# Fitting a minibinder to a bacterial SET domain methyltransferase

The target is a bacterial SET domain protein-lysine N-methyltransferase, possibly one domain of a longer protein. Its binding site combines exposed strand and loop backbone with hydrophobic side chains, bordered by charged helices. The binder has 64 residues and meets this surface with two helices and an extended C-terminal tail. All structures and binding effects here come from calculation, not experiment.

Target sequence: MTTSTNKIDALESDYLYTNQSQIPESGNGLFTAIDLYEGETISVFKGEILTDQEAKKRAEKGIDNYFISLLDGSIMDSMSVSCFAKYANDAKGSSNSNFKNNAKITLDDDDNVCIEAIRDIDANEEIFCGYGKRYWAKHG

Starting binder: NFTVENFDDYTPKQQEHLLKLVDYFRRKEEEEGFDSEEEYESAEERFYDIVEDIRTGEITIATP

In silico complex, binder last:
Amino acid sequence: MTTSTNKIDALESDYLYTNQSQIPESGNGLFTAIDLYEGETISVFKGEILTDQEAKKRAEKGIDNYFISLLDGSIMDSMSVSCFAKYANDAKGSSNSNFKNNAKITLDDDDNVCIEAIRDIDANEEIFCGYGKRYWAKHG
Amino acid sequence: NFTVENFDDYTPKQQEHLLKLVDYFRRKEEEEGFDSEEEYESAEERFYDIVEDIRTGEITIATP
């Protein structure tokens, strides 16, 4: 096992692609075109930093599916921002699935929210990461 | 009110995040306040959820 937590030396568009998810009725999923190794940063989330008032309004309308609580207390919303990371599904999203999460949502070395591999991932596997129990309690 | 138990047991990196988090919620309370007990309880729940994310190093897709 390497101890590397380094970013992949390429643009995300060079090694990530979207395709129909293996999870039924989940739309697109996120896939890798290359072998990935445990600890690598796969993709970085991008989003809009919301005020508490804006976050409350969107939550009341039920459009908070892509909210991320940042560690400083603010909320980032990735819904309307183009990035690969938001296409990664949670394997828990399939009630009878044999799929298992192979990644996690964490911070990279620059404190950006990212998807990190928790095991080696072969080329052309779908990337799955956990959204957390709180997400599923509200949206599940 | 937005306190972290066993602060010294966290790593220096975690302590840095916890301090920013505590500052955020205490400043919100001091400068804006909360309009209801329900709003305060919701903020408190969210605060401790983020403390748990700091402890585990895993970030949860959240709801307000």

Each candidate adds binder mutations to the baseline, the best design so far, and is judged against it. Mutations carry forward only when a candidate becomes the baseline.

## The tip of the tail

P64Q replaces the binder's terminal proline, which rests against target A59 and D64. Predicted binding is essentially unchanged. The glutamine touches target F67 and hydrogen-bonds through its backbone to target D64, apparently an even trade.

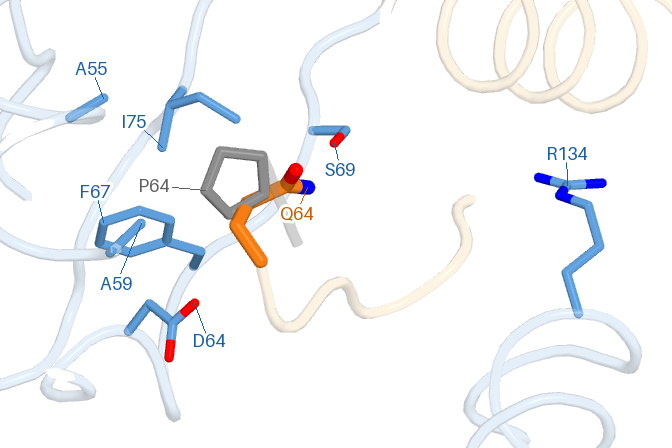
P64Q, with the old side chain in gray, the new one in orange and target residues, including A59, D64 and F67, in blue. In every panel, a dashed line is a polar contact in that particular model; the discussion ignores those that don't recur across predictions.

Next door, T63P changes a threonine that touches target K138. The mutation is predicted to be tolerated, without benefit. Proline finds no lasting partner, which suggests that the lysine contact is worth little.

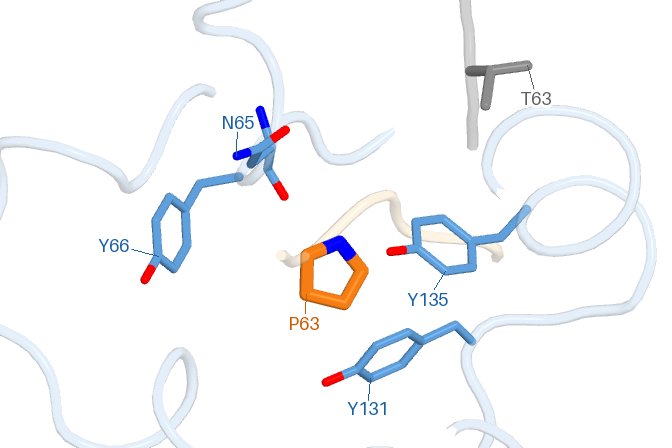
T63P near target N65, Y66, Y131 and Y135, with the old binder overlaid on the new pose.

T3E+T63I changes that same threonine along with binder T3, which has no regular contact with the target. The predicted effect is neutral. Binder E3 stays free, I63 reaches target Y131 and makes a backbone hydrogen bond to target Y135, and binder I61 picks up target F45. Extra contacts do not necessarily make a better design.

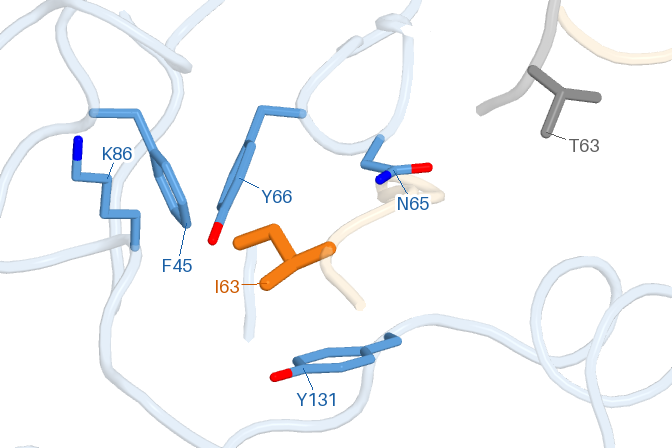
T63I near target F45, Y66 and Y131, with the old binder overlaid on the new pose.

## Helix 1 and the acidic patch

L21T puts a small polar residue in place of a leucine that grazes the target's L71–G73 turn. Predicted binding is weaker. The threonine hydrogen-bonds to the backbone of target L71, but binder A62 loses its backbone bond with target F67. The leucine may help seat the binder in a way that a local hydrogen bond cannot replace.

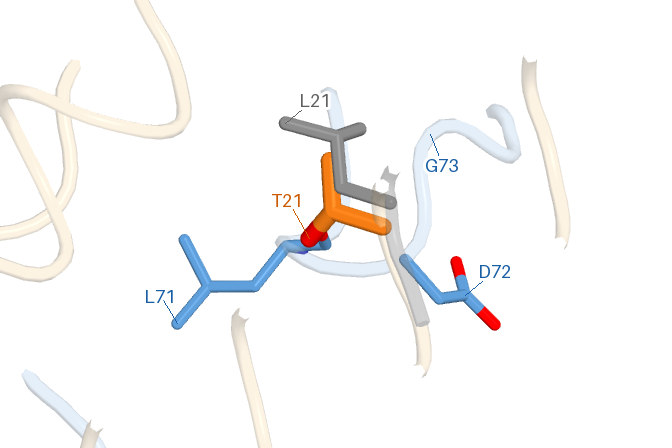
L21T beside target L71, D72 and G73.

Y24R replaces a tyrosine that hydrogen-bonds to target D52 and lies against target D72 and G73. The calculation favors it, and it becomes the baseline. Arginine forms a salt bridge with target D52 and runs along target G73 and S74. Binder K28 gives up its own bridge to that aspartate, while binder L21 settles against target D72. A long, positive side chain probably suits a patch flanked by aspartates.

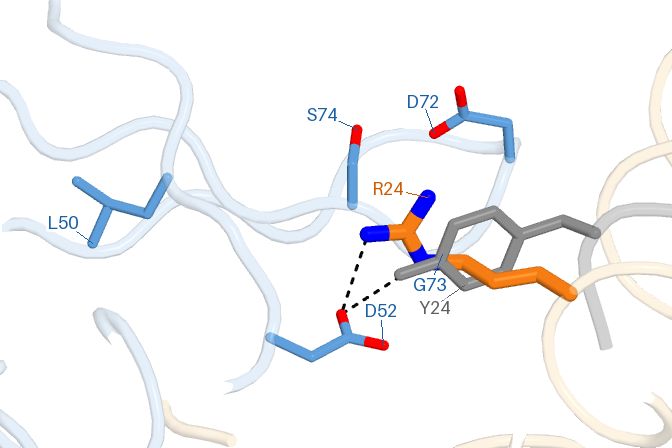
Y24R among target D52, D72, G73 and S74.

## The middle of the tail and the face of helix 1

T60Y+I61Y enlarges neighboring tail residues. The threonine touches target G132 and R134, while the isoleucine sits among target I68, I105, Y131 and Y135. Predicted binding is stronger, and both mutations enter the baseline. Binder Y60 lies over target Y131 and G132 and pairs its backbone with target S69. Binder Y61 keeps the isoleucine's partners and adds target F45 and Y66. Fuller coverage of this aromatic surface is a plausible reason, though neither mutation can be credited alone.

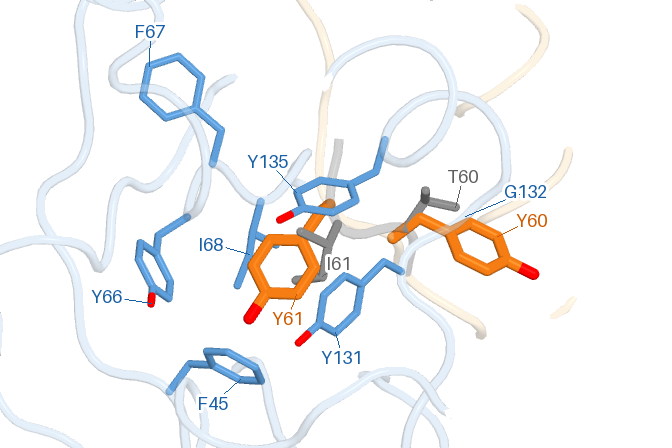
T60Y+I61Y with target F45, Y66, I68, Y131, G132 and Y135.

R24E+Y60R reverses the charge facing target D52 and removes the ring lying over target Y131 and G132. The predicted effect is negative. Binder E24 loses the salt bridge and only brushes target D72, while R60 keeps the backbone bond but not the ring's packing. Repulsion at the acidic patch and poorer tail packing could both contribute.

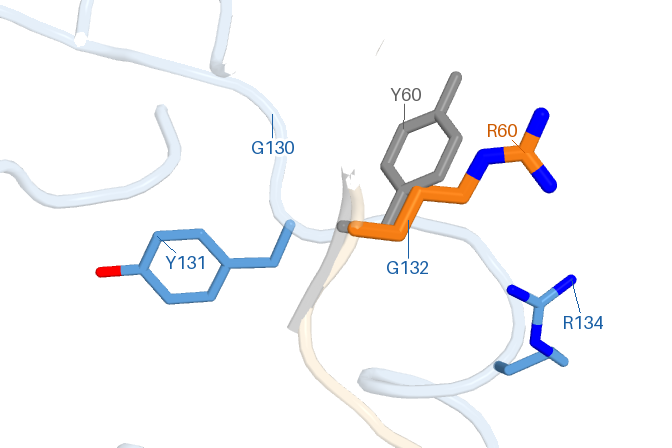
Y60R beside target G130, Y131, G132 and R134.

Y60F takes just the hydroxyl off that ring over target Y131 and G132. This is predicted to be advantageous, and F60 joins the baseline. Phenylalanine has the same packing partners and the same backbone bond to target S69, so the contacts do not explain the gain. Perhaps the hydroxyl costs something to pull out of water.

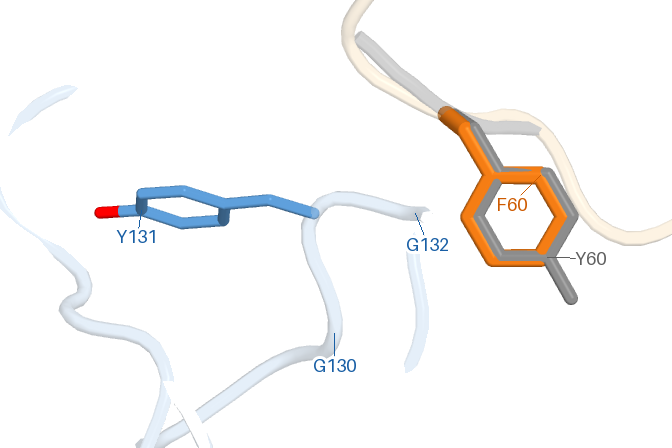
Y60F against target G130, Y131 and G132.

Back on helix 1, F25H alters a phenylalanine in only glancing contact with target G73. The mutation is expected to hurt. Histidine has no persistent target partner, and binder Y61 loses target F45, although binder A62 gains packing with target F67. The damage may be indirect, with a more polar ring unsettling the binder's own packing.

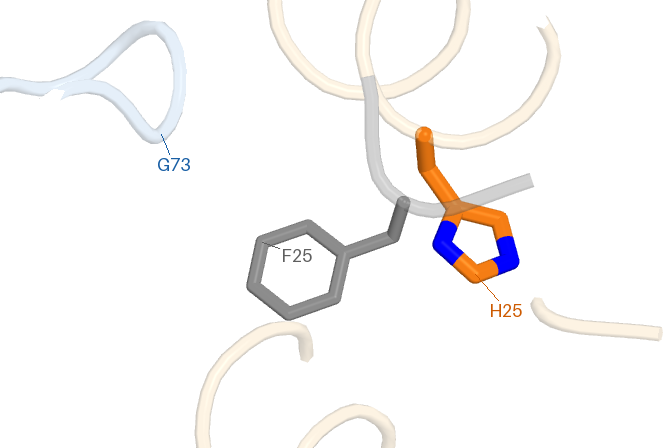
F25H near target G73.

F60E swaps the ring covering target Y131 and G132 for a carboxylate. The calculation disfavors it. Glutamate makes a salt bridge with target R134 and hydrogen-bonds to the backbone of target R134 and Y135, but it loses the packing against target Y131 and the backbone pairing with target S69. The new polar interactions apparently cannot repay those losses.

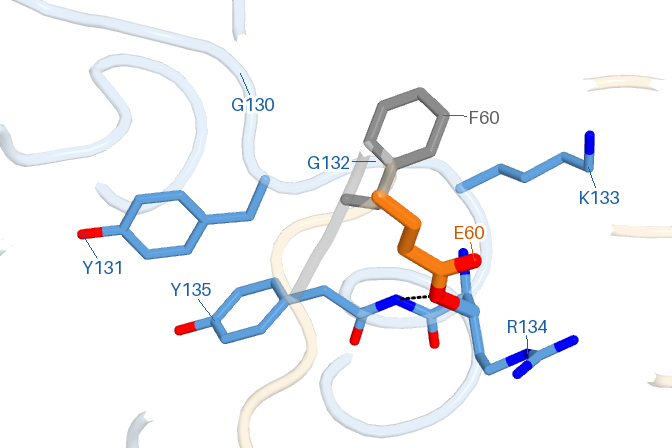
F60E with target Y131, G132, R134 and Y135.

S42M+E58T pairs a change at a helix 2 serine, which does not engage the target, with one at a tail glutamate lying against target K104. Predicted binding weakens. Binder M42 finds no partner, and T58 only skims target K104 and I105. Losing reach and negative charge beside the lysine may be responsible, but an effect of the methionine cannot be excluded.

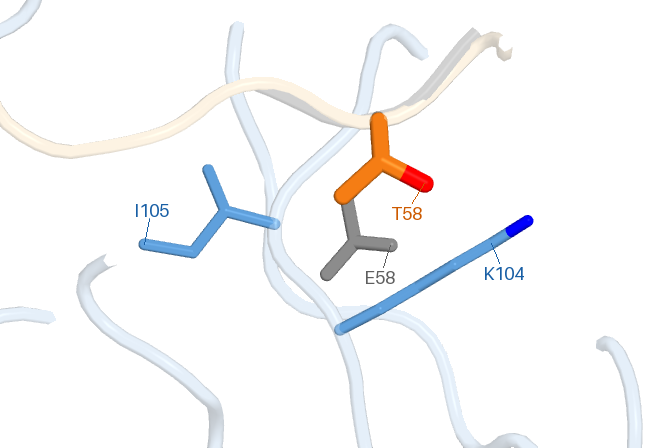
E58T beside target K104 and I105.

In K20Y+F60M, the outgoing lysine touches target D72 and the outgoing phenylalanine covers target Y131 and G132. The predicted effect is strongly negative. Binder Y20 hardly reaches the aspartate. Binder M60 retains target G132 and the backbone bond but loses target Y131. Removing a positive charge near the acidic patch and a flat ring from the tail may each cost something.

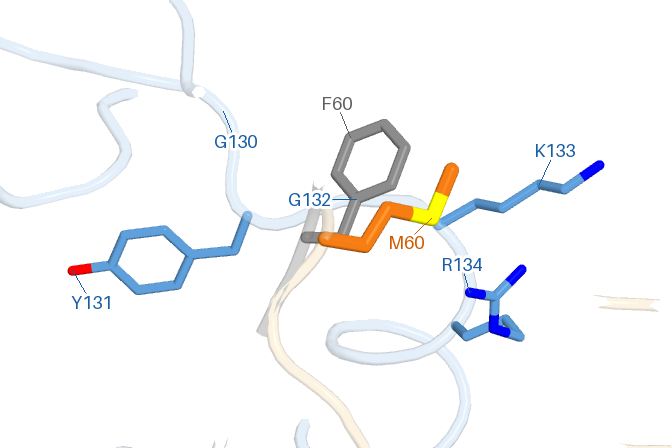
F60M alongside the target segment from G130 to R134.

R24S+Y61V shrinks both the arginine bridging to target D52 and the tyrosine lodged among target F45, Y66, I68, I105, Y131 and Y135. Predicted binding is about the same, so the baseline stands. Binder S24 hydrogen-bonds to the backbone of target D72, and V61 holds on to target Y131 and Y135. Binder H17 gains contacts with target L107 and D111, which may offset the losses. Neither large side chain appears indispensable, at least when they change together.

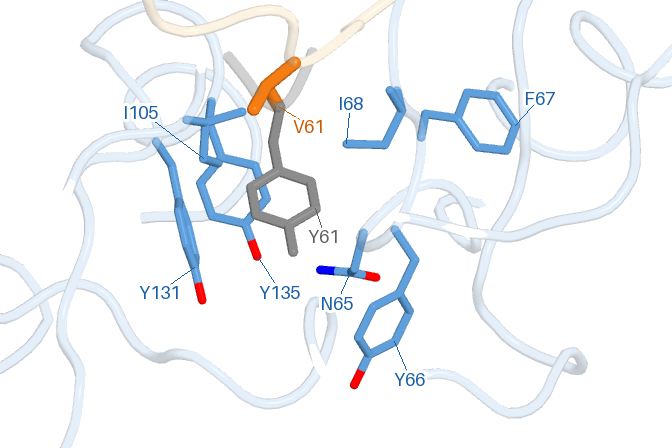
Y61V among target Y66, I68, I105, Y131 and Y135.

## The charged rim

D49P replaces a helix 2 aspartate that forms salt bridges with target K133 and R134. It is predicted to be severely damaging. Proline merely grazes target R134, and the losses spread: binder E39 lets go of target K56, binder R46 loses its hydrogen bond to target S69, and binder I59 leaves target L71. Besides removing the charge, proline lacks the amide hydrogen a helix needs, so it probably distorts this one.

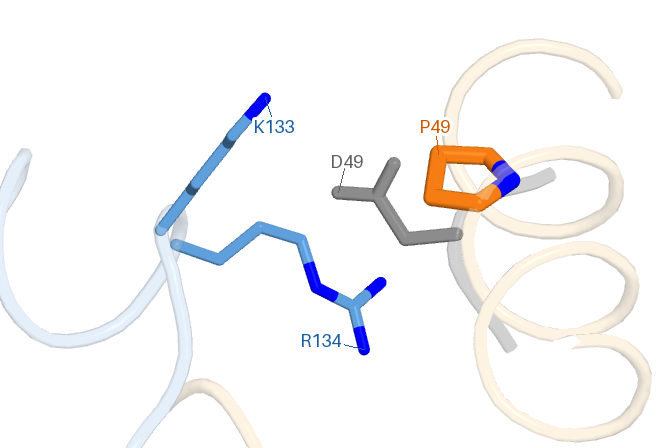
D49P facing target K133 and R134.

In the loop between the binder's helices, D35L changes an aspartate paired with target K56. Predicted binding is weaker. Leucine makes no stable contact in exchange for the salt bridge, and binder Y61 slips away from target F45. Charge pairing seems useful even at this peripheral position.

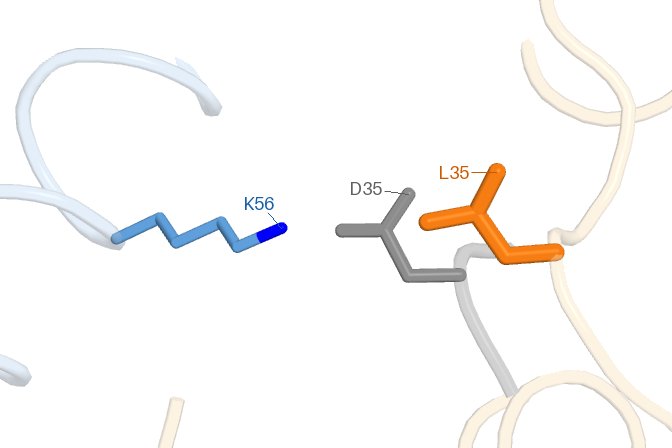
D35L near target K56.

E58M replaces the glutamate against target K104 with an uncharged side chain of similar length. The calculation disfavors the swap. Methionine still touches the lysine, so contact alone does not account for the result. Together with the earlier candidate containing E58T, this suggests that the negative charge matters even without a defined salt bridge.

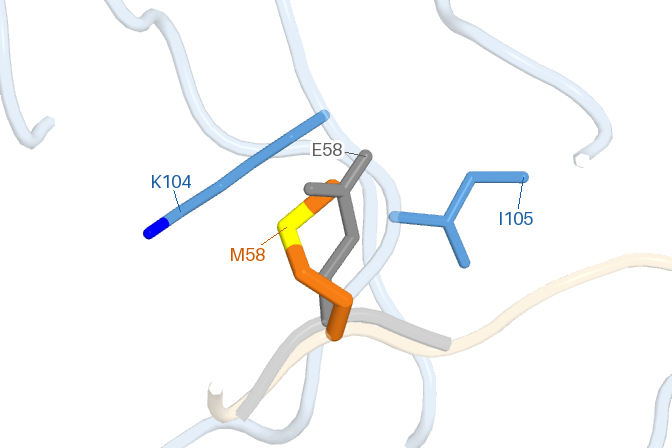
E58M beside target K104 and I105.

R24Y restores the starting tyrosine where arginine bridges to target D52 and lies along target G73 and S74. The reversion is expected to hurt. Tyrosine reaches the same residues but offers a hydrogen bond in place of the salt bridge, and binder Y61 loses target F45. Arginine is now preferred over tyrosine in two backgrounds, probably because of its charge.

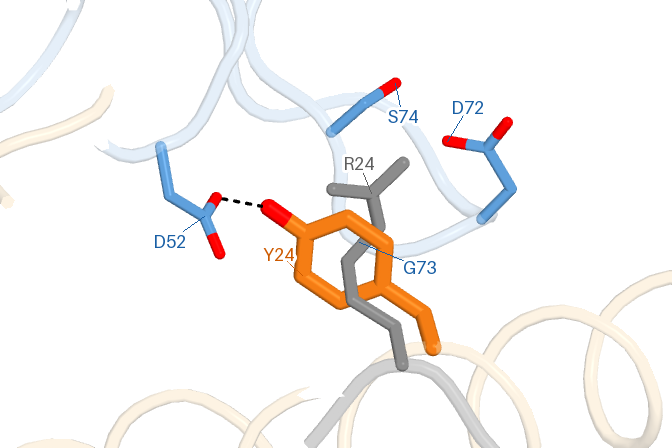
R24Y among target D52, D72, G73 and S74.

## The tail's backbone contacts

E5D+A62G shortens a glutamate with no regular target partner and removes the methyl from an alanine that touches target R134 and pairs its backbone with target F67. The predicted effect is positive, and the pair enters the baseline. Binder D5 remains unengaged, while G62 keeps the backbone bond and drops the arginine contact. Binder R46 now sits near the like-charged target R134, so the contacts offer no clear explanation. Glycine may let the tail lie more comfortably, but its effect is not separated from that of E5D.

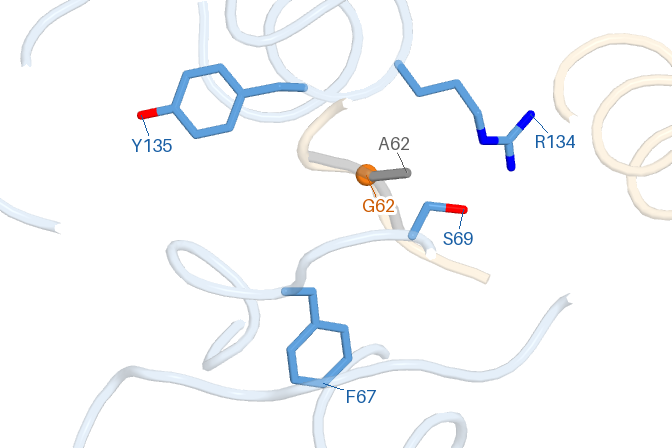
A62G with target F67, S69, R134 and Y135.

R24Q+G57Y changes the arginine, which now bridges to both target D52 and D72, and a glycine whose backbone hydrogen-bonds to target T106. Predicted binding is much weaker. Binder Q24 hydrogen-bonds to target D52 and touches target G73, but the salt bridges are gone. Binder Y57 keeps the backbone bond and adds no contact. Since the candidate containing R24S tolerates losing the charge, strain from replacing the glycine may well contribute, though the two effects cannot be separated.

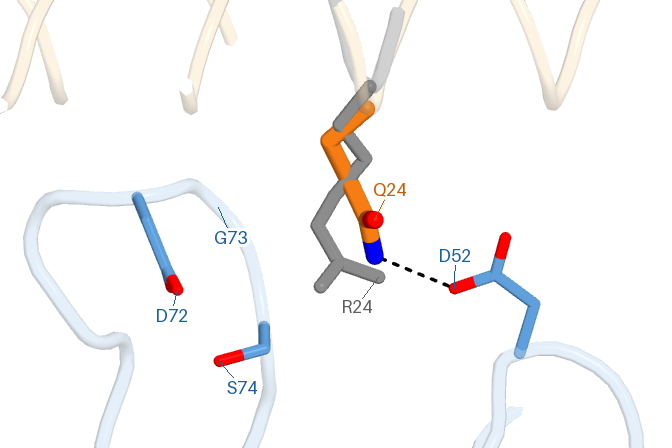
R24Q among target D52, D72, G73 and S74.

## The whole interface

The best design is the one carrying E5D+Y24R+T60F+I61Y+A62G. Its predicted binding is far stronger than that of the starting binder, and its interface is modelled with confidence.

Final binder: NFTVDNFDDYTPKQQEHLLKLVDRFRRKEEEEGFDSEEEYESAEERFYDIVEDIRTGEIFYGTP

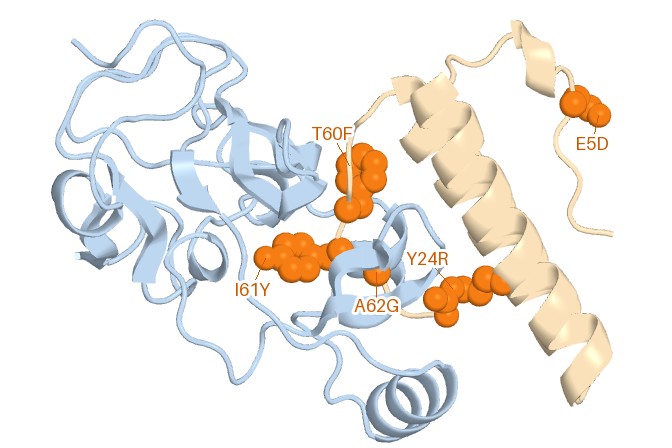
The final complex, with the target in pale blue, the binder in pale orange and side chains that differ from the start as orange spheres.

The predictions favor a tail that hydrogen-bonds along the target's backbone while covering its hydrophobic side chains. Binder residues 59 through 62 pair with target I105, S69, Y131 and F67, respectively. Phenylalanine is the preferred residue tried at binder position 60, lying over target Y131 and G132. Tyrosine at 61 and glycine at 62 belong to favored pairs but are never tested alone, while positions 63 and 64 accept the changes tried. Binder H17, I50, I54 and I59 surround target L71, though none of them is varied.

Around this center, the calculations favor complementary charge. That means arginine at binder position 24, facing target D52 and D72, and acidic residues at binder positions 35, 49 and 58, facing target K56, K133 and K104. They argue against neutralizing those acids, putting proline in helix 2 at position 49, placing a charge at 60, or making binder L21 or F25 more polar, even though those two touch the target only lightly.